# Designing a minibinder against a Cytophagales ABC transporter ATPase

Target sequence: MFFPFETMPDHSRVWIYQSNRVLTSAETELLSSGLKELCEQWSAHGTPLHTSFTISQQQFVIMMVDEQQHGASGCSIDGSVRYLKSLQGSLSLNFFDRSHIAFLKNGKIVLHDLKELKSLFESKTLTAETVTFNNLVTTKAEWMSQWQVPVINSWLSSYLPKTAVEG

Starting binder: MSIREKQREIRRLLGEIGRMVQREERRGSTDRRYLNQVRYAAQEREYLEQFFEASPENDEHLEVILDALRDLLELVREIARQ

Here is the predicted structure of the unmutated complex.
């Protein structure tokens, strides 16, 4: 059962897919239509699930389920993976590459490979104040307050040069 | 790989990564940057385990999880070399 994203409770389980590029408006509309249809079909143990999604900044798909039981999100995760994989070939998209980290730079999303991060922080291309995205948040409340954070407040602070942090 | 083979490999990788993360946690390091990397790896492993348990019979879902676990294993090996 689909509900408007804004109406979902703060405890709702979330998970996030990060696209390898910015979606076009046509791609966003296609994705939204298919995800809404999927949400309308979801149930657990014969009971309709209260589900939603949103597409943020034309790059992130946030799926959401109001869980009444631990693990009730399973068919929603499965259905969303299948749908997103069905689009990848025809649209040349990848939603499942977890080796690229998103940063907000000058109002735009920039993706960097994990292997590049040390060099990028050493050159100050990325800094303590650069905003990054914690795609490991698990609730709507966490998504609203802890998804976008400066590098200094994230696990990526380990990549900052010691002199920059101390000084 | 069959679905059963993928499930077995996922469980093996989760176990191996879990043991490696535990070893790094037990090292008693006071380096906050190192500890943050270990914490991230632990959180990612836990996230992938929940993802796996949510749909353990879906072949395409299992492929996504396998790829992510292989990348995570490489990250944990990098952490261990520090």
């Amino acid at each position: 059962m689909f509900f408007p994203f804004e109406t979902m409770p703060d405890h709702s389980r979330v998970w996030i897919y990060q696209s390898n590029r910015v979606l076009t408006s046509a791609e966003t509309e296609l994705l939204s239509s298919g995800l809404k249809e999927l949400c309308e079909q979801w149930s657990a143990h014969g009971t309709p699930l209260h589900t939603s999604f949103t597409i943020s900044q034309q790059q992130f798909v946030i799926m959401m389920v109001d869980e009444q039981q631990h693990g009730a999100s399973g068919c929603s995760i499965d259905g969303s993976v299948r749908y997103l994989k069905s689009l990848q070939g025809s649209l040349s998209l990848n939603f499942f590459d977890r080796s690229h980290i998103a940063f907000l730079k000058n109002g735009k999303i920039v993706l960097h490979d994990l292997k590049e991060l040390k060099s990028l922080f050493e050159s100050k291309t990325l800094t303590a104040e650069t905003v990054t995205f914690n795609n490991l948040v698990t609730t709507k409340a966490e998504w609203m307050s802890q998804w976008q954070v400066p590098v200094i407040n994230s696990w990526l602070s380990s990549y900052l040069p010691k002199t920059a942090v101390e000084g | 790989m069959s679905i059963r083979e993928k499930q077995r490999e996922i469980r093996r990788l989760l176990g191996e990564i879990g043991r490696m993360v535990q070893r790094e946690e037990r090292r008693g390091s006071t380096d906050r940057r190192y500890l943050n990397q270990v914490r991230y790896a632990a959180q990612e492993r836990e996230y992938l385990e929940q993802f796996f348990e949510a749909s353990p019979e879906n072949d395409e879902h299992l492929e996504v999880i396998l790829d992510a676990l292989r990348d995570l294993l490489e990250l944990v090996r990098e952490i261990a070399r520090q």

All structures and binding effects here are predictions from computer-generated interfaces, not measurements.

## The second helix and the target's Arg98

Predicted affinity for R33K/Q37N/E44Q is severely compromised. In the starting binder's second helix, Arg33 rests on the target's Ser158, Gln37 grazes Ser158 and Tyr159, and Glu44 forms a salt bridge with the target's Arg98. Neutral glutamine cannot keep that charge pairing, a plausible cost, but the variant has no reliable pose to check.

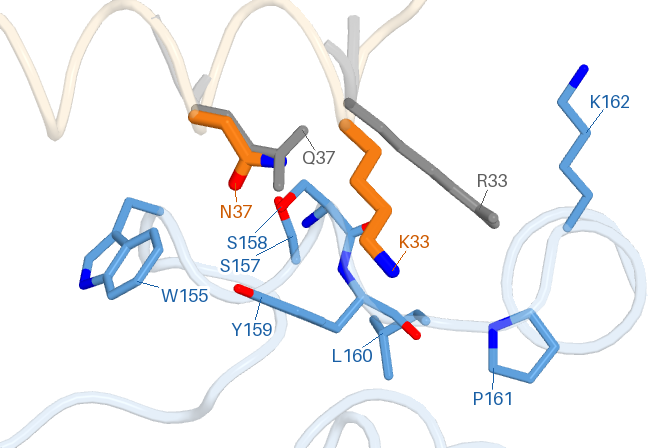
R33K and Q37N, overlaid on the earlier pose near the target's Ser158 and Tyr159, with old side chains gray, new ones orange and target residues blue. Only one of the repeated predictions is pictured each time, with dashes for its possible hydrogen bonds; some don't hold up in repeat predictions, and the text doesn't count them.

With Y40F/Y47F/L48F, the modelled binder holds the target far less firmly. Its Tyr40 lay against the target's Leu136 and Trp155, Tyr47 against Trp15, Arg98 and Leu136, and Leu48 just reached Arg98. Both rings lose their hydroxyls while position 48 gains bulk, and any of these could explain why no convincing complex emerges.

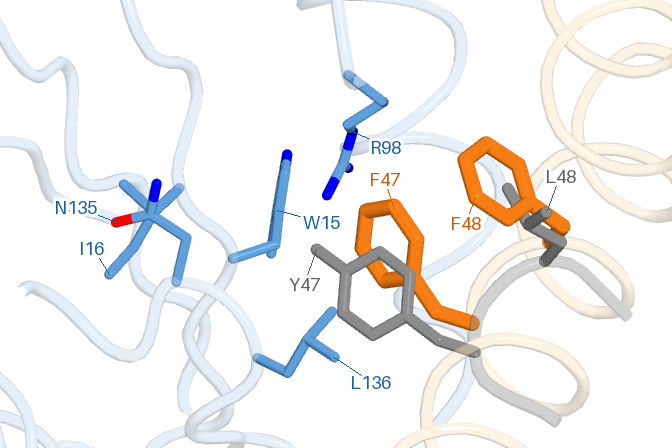
Y47F and L48F beside the target's Trp15, Arg98 and Leu136.

Predicted binding under Y34H/N36F/Q43E/E44Q is badly impaired. The binder's Tyr34 had no stable contact and Gln43 only brushed the target's Leu136. However, phenylalanine cannot reproduce Asn36's hydrogen bond to the target's Ser157, and the charge facing Arg98 is again removed. The binder's placement becomes uncertain.

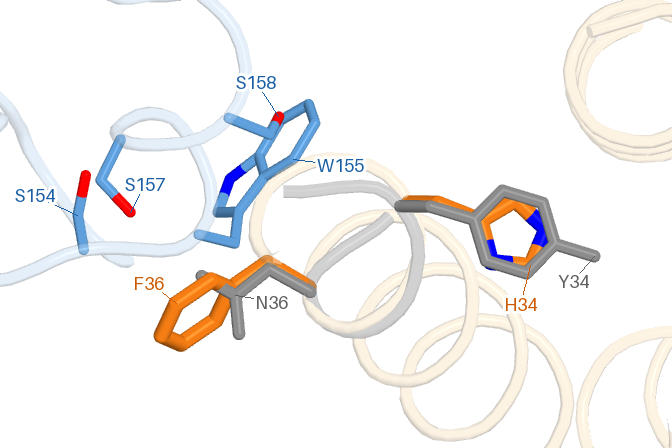
N36F and Y34H, overlaid on the earlier pose near the target's Trp155, Ser157 and Ser158.

Relative to the starting design, Q43K/L48E/S55K is predicted to strongly disfavor complex formation. The binder's loop residue Ser55 hydrogen-bonded to the target's Asp78, and lysine may be too long to take its place. Lys43 also brings charge toward the target's nonpolar Leu136, and Glu48 replaces a leucine near Arg98. Without a dependable pose, these effects cannot be separated.

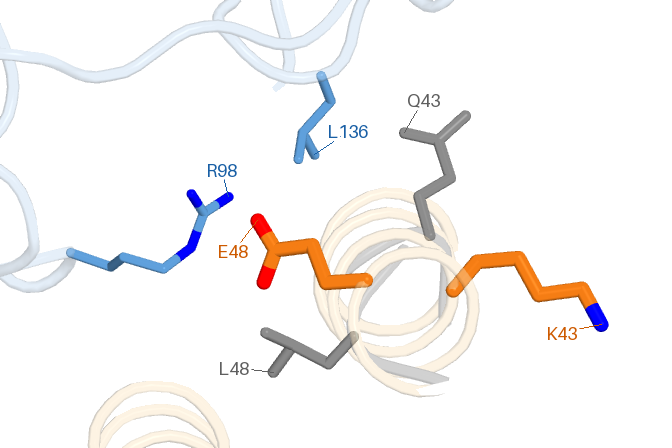
L48E and Q43K, overlaid on the earlier pose by the target's Arg98 and Leu136.

R33Y/E44D/D71S makes computed binding much weaker. Serine removes the binder's Asp71 from beside the target's like-charged Asp97, which looks helpful. But tyrosine reshapes the contact with the target's Ser158, and the shorter Asp44 may not reach Arg98. The model finds no settled arrangement, and the starting design remains the best so far.

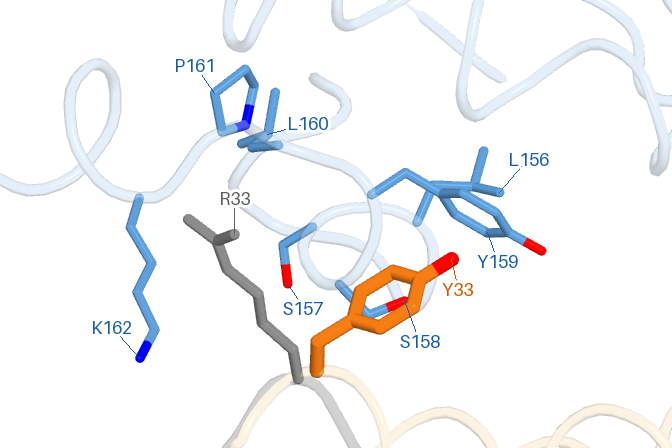
R33Y, overlaid on the earlier pose near the target's Ser157, Ser158 and Tyr159.

## The surface around the target's Lys85 and Ile77

Once Q43L/E53R/V64E is in the sequence, predicted affinity is much higher. The binder's Leu43 packs against the target's Leu136, a nonpolar match where glutamine hardly touched. In the third helix, Val64 sat on the target's Phe96, whereas Glu64 forms a salt bridge with Lys85 and a hydrogen bond with Asn94. Position 53 has no lasting contact either way.

The pose also shifts. The binder's Phe51 gains the target's Phe96, and Gln50 settles on Ile77 while moving its hydrogen bond from Arg13 to Trp15. The binder's Asn36 loses its bond to Ser157, and Tyr47 leaves Arg98. Leu43 and Glu64 are both plausible contributors, though neither is tested alone. All three mutations carry forward.

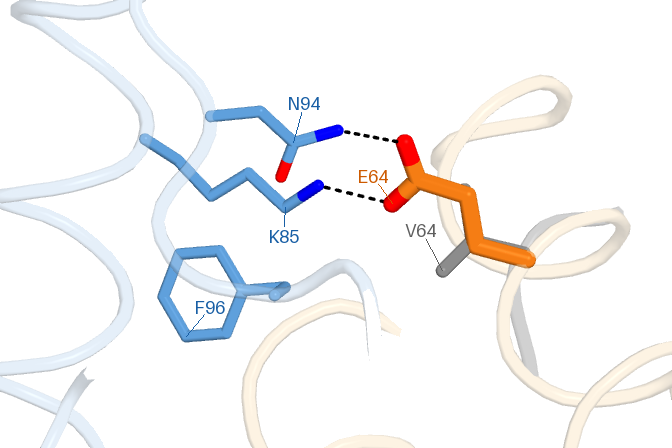
V64E with the target's Lys85, Asn94 and Phe96, the old binder superimposed on the new pose.

Predicted affinity for Q50D/E64R/L75Y falls below that of the best design so far. The binder's Asp50 keeps the target's Ile77 but loses the hydrogen bond to Trp15. Arg64 gives up the Lys85 and Asn94 bonds, only skimming Asn94 and Asp97. Tyr75 adds packing on the target's Tyr159 and a hydrogen bond to the Trp155 backbone, and the binder's Arg39 pairs with the target's Glu142, but these gains apparently do not cover the losses.

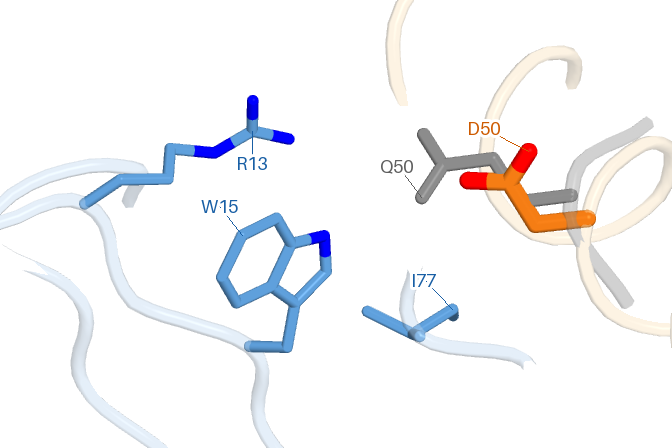
Q50D beside the target's Arg13, Trp15 and Ile77.

With Y40I/L48K/A54V/E64S, the binder is expected to hold the target much less firmly. Its position 40 loses the ring that covered the target's Leu136 and Trp155, and Ser64 cannot form the Lys85 salt bridge. Lys48 brings positive charge near the target's Arg98, while valine may crowd Ala54's seat on Asp78 and Val81. No trustworthy pose distinguishes these possibilities.

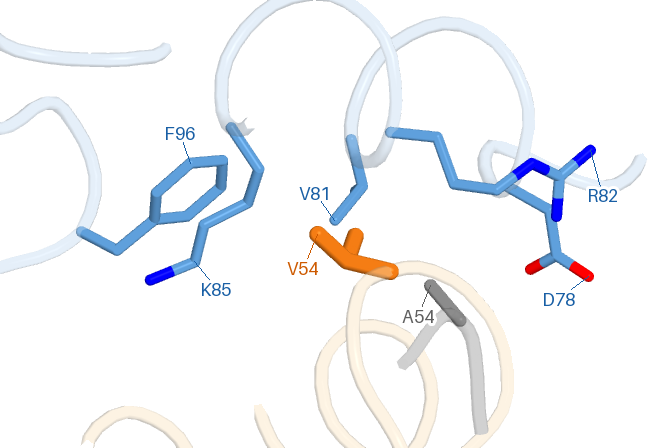
A54V, overlaid on the earlier pose near the target's Asp78, Val81 and Arg82.

Modelled binding under Q37N/E44F/A54N is heavily impaired. The binder's Gln37, now resting on the target's Ser158, is shortened, and the small Ala54 becomes larger and polar beside the target's Val81. Phe44 removes the salt bridge with Arg98. As with the earlier Glu44 replacements, the binder cannot be placed reliably, although other mutations accompany each one.

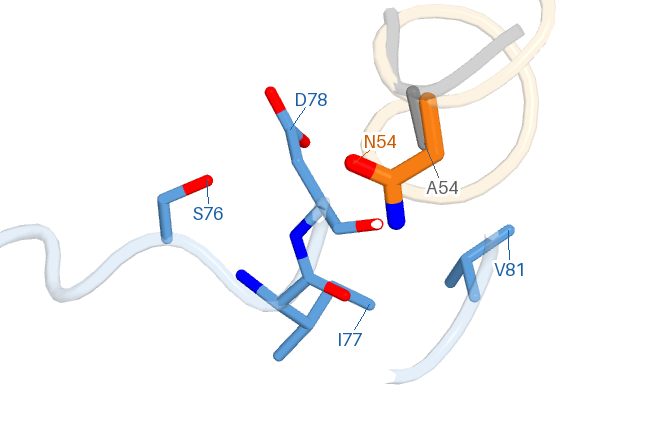
A54N, overlaid on the earlier pose by the target's Ile77, Asp78 and Val81.

## The third helix and the target's Leu114

Relative to the best design so far, D71L is predicted to favor complex formation. The binder's Asp71 made only glancing contact with the target's Lys115, whereas leucine packs against Ser99 and Leu114. This is the only mutation, so the gain belongs to it, probably because leucine covers nonpolar surface that suits a carboxylate poorly. Leu71 is kept.

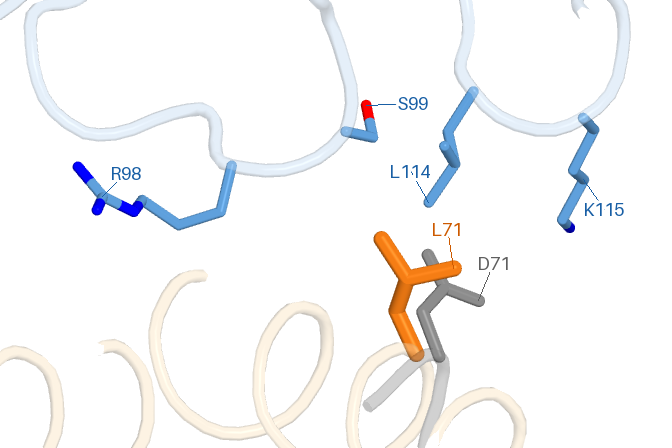
D71L beside the target's Ser99, Leu114 and Lys115.

Y40F/L71D/L75E makes predicted binding far weaker. Asp71 undoes the binder's new fit against the target's Ser99 and Leu114, Glu75 puts charge where leucine brushed Tyr159, and position 40 again loses its hydroxyl near Leu136 and Trp155. Earlier designs had a defined pose with Asp71, so the reversal alone seems unlikely to explain why this variant lacks one.

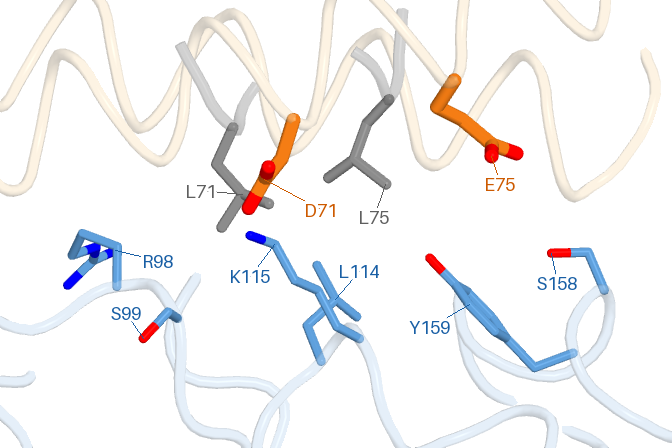
L71D and L75E, overlaid on the earlier pose near the target's Ser99, Leu114 and Tyr159.

Once Q50N/A54E/E64R/L75M is in place, computed affinity is lower. The pose moves, and the binder's Asn50 retains the target's Ile77 without the Trp15 hydrogen bond. Glu54 forms a salt bridge with the target's Arg82 but sits near the like-charged Asp78. Arg64 trades the target's Lys85 for a salt bridge with Asp97, and Met75 packs on Trp155, while the binder's Gln37 loses Ser158. New charge pairs evidently do not guarantee a better interface.

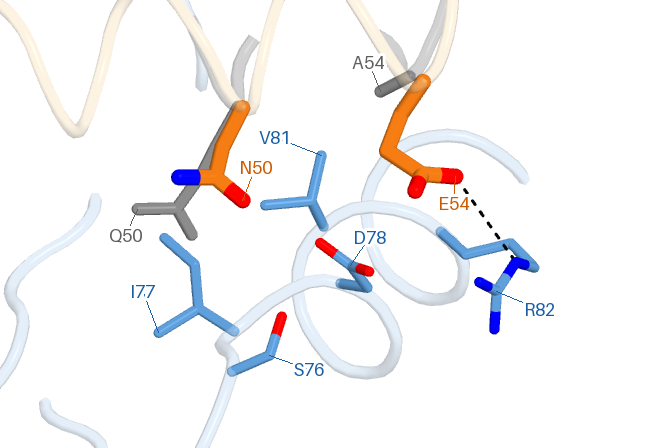
A54E and Q50N near the target's Ile77, Asp78 and Arg82, the old binder superimposed on the new pose.

## The binder's loop and the target's Trp15

Predicted affinity for P56R is reduced. Neither proline nor arginine at this binder loop position touches the target consistently, so direct contacts do not explain the result. Elsewhere, the binder's Tyr47 exchanges the target's Trp15 for Arg98, and Phe51 leaves Tyr17 and Arg98 while gaining Lys85. Removing proline may loosen the loop and disturb the adjoining helix.

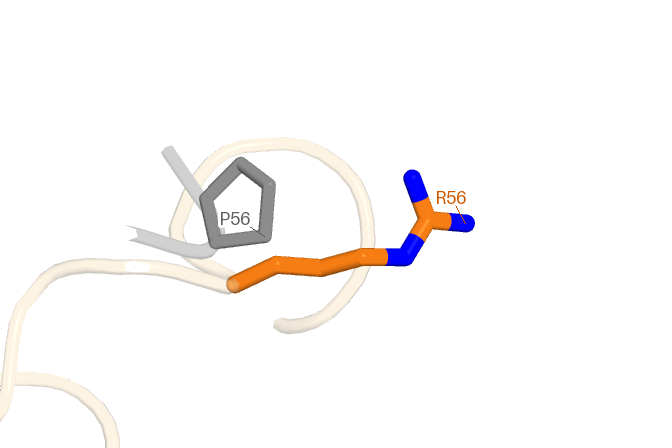
P56R, with no target residue close enough to be drawn.

With Q37Y/Y47A/Q50K/L75W, the modelled binder grips the target far less firmly. Alanine removes the binder's Tyr47 packing on the target's Trp15 and Leu136, along with its hydrogen bond to the Ile16 backbone. The glutamines that bonded to the target's Ser158 and Trp15 are both replaced, and Trp75 adds bulk near Tyr159. With no credible pose, the cause stays unresolved.

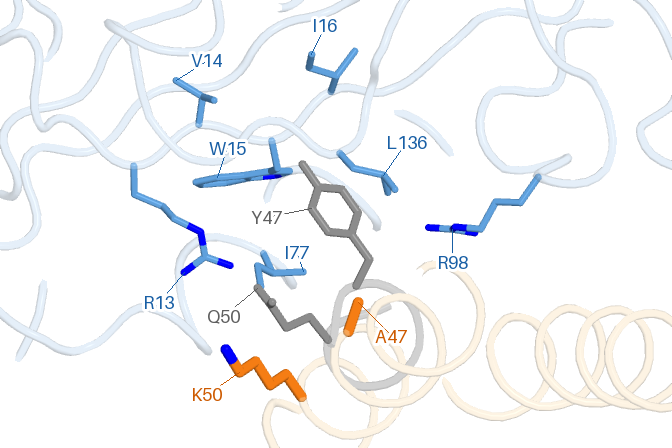
Y47A and Q50K beside the target's Trp15, Ile16, Ile77 and Leu136.

Expected binding under R33Q/L43F/L48F is greatly impaired. The binder's Arg33 lay along the target's Ser157 and Val165, Leu43 against Leu136, and Leu48 against Arg98. Glutamine shortens the first contact, and the rigid phenylalanine rings may not fit where leucines did, though the complex is too uncertain to confirm this.

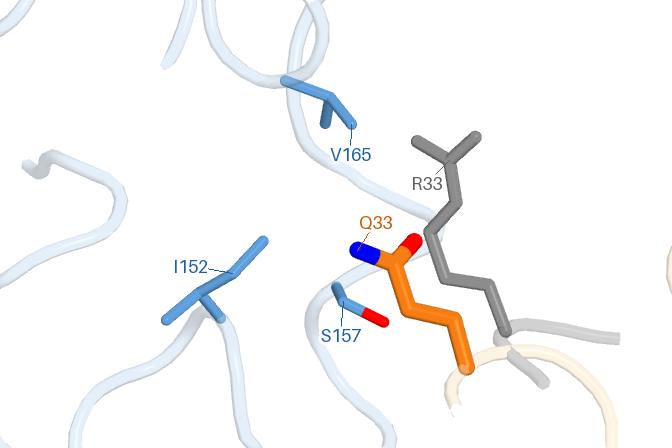
R33Q near the target's Ile152, Ser157 and Val165.

Relative to the best design so far, Y47M/P56R/H61D/L72H is predicted to favor complex formation. The binder's Asp61 keeps histidine's packing on the target's Lys85 and adds a salt bridge. Met47 only lightly touches the target's Trp15, Ile77, Arg98 and Leu136, giving up tyrosine's backbone hydrogen bond, and positions 56 and 72 make no steady contact.

Elsewhere, the binder's Leu71 gains the target's Lys115 and its Glu78 pairs with Lys118, while the hydrogen bonds from Gln50 to the target's Trp15 and from Ala54 to Arg82 disappear. The new salt bridges may explain the gain, but no mutation can be credited individually, least of all P56R, which was unfavorable alone. All four are retained.

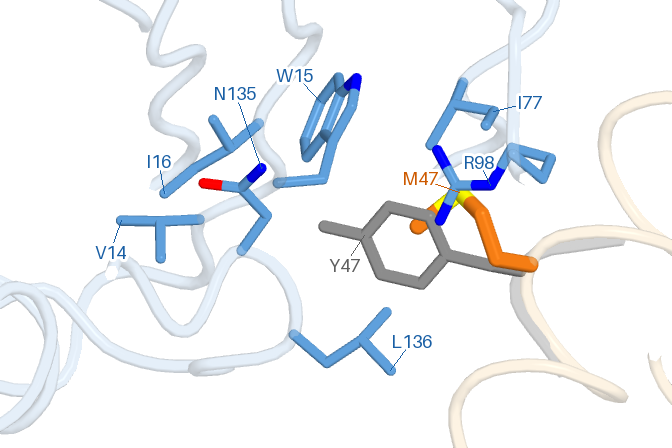
Y47M among the target's Trp15, Ile77, Arg98 and Leu136.

## The whole interface

This last variant is the best overall. It carries Q43L/Y47M/E53R/P56R/H61D/V64E/D71L/L72H, has a confidently modelled interface, and is predicted to bind far better than the start.

Final binder: MSIREKQREIRRLLGEIGRMVQREERRGSTDRRYLNQVRYAALEREMLEQFFRASRENDEDLEEILDALRLHLELVREIARQ

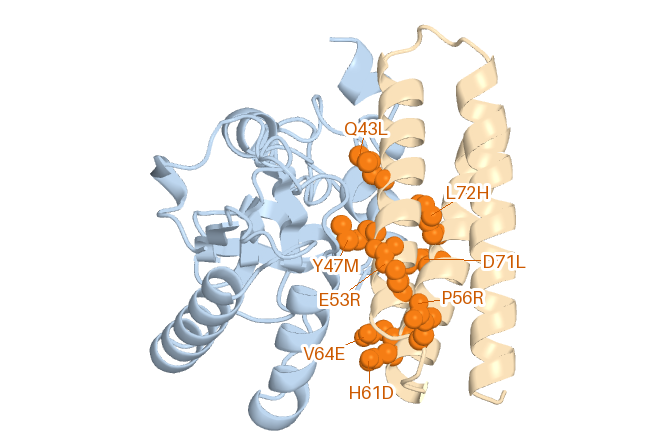
The final complex, with the target pale blue, the binder pale orange and side chains that differ from the start as orange spheres.

The predictions favor nonpolar packing flanked by matched charges. On the binder's second helix, Tyr40 and Leu43 cover the target's Leu136, with Tyr40 also reaching Trp155. The binder's aromatic Phe51 fills the patch formed by Tyr17, Ile77, Val81, Phe96 and Arg98, and the small Ala54 fits against Asp78 and Val81. On the third helix, leucine at 71, facing the target's Ser99, Leu114 and Lys115, is the only gain shown by a single mutation.

Acidic binder residues suit the target's basic ones: Glu44 faces Arg98, Asp61 and Glu64 face Lys85, and Glu78 faces Lys118. The binder's Arg39 complements the target's Glu142, and its glutamines at 37 and 50 hydrogen-bond to Ser158 and Arg13.

The predictions argue against aspartate at binder position 71, arginine at 64, larger residues at 54, and replacing Tyr40, Glu44, Leu48 or Gln50. Apart from position 71, these warnings rest on combined mutations and are best tested singly. Position 47 can do without its aromatic ring, at least as methionine in the final combination, while loop position 56 can affect predicted binding without steadily touching the target.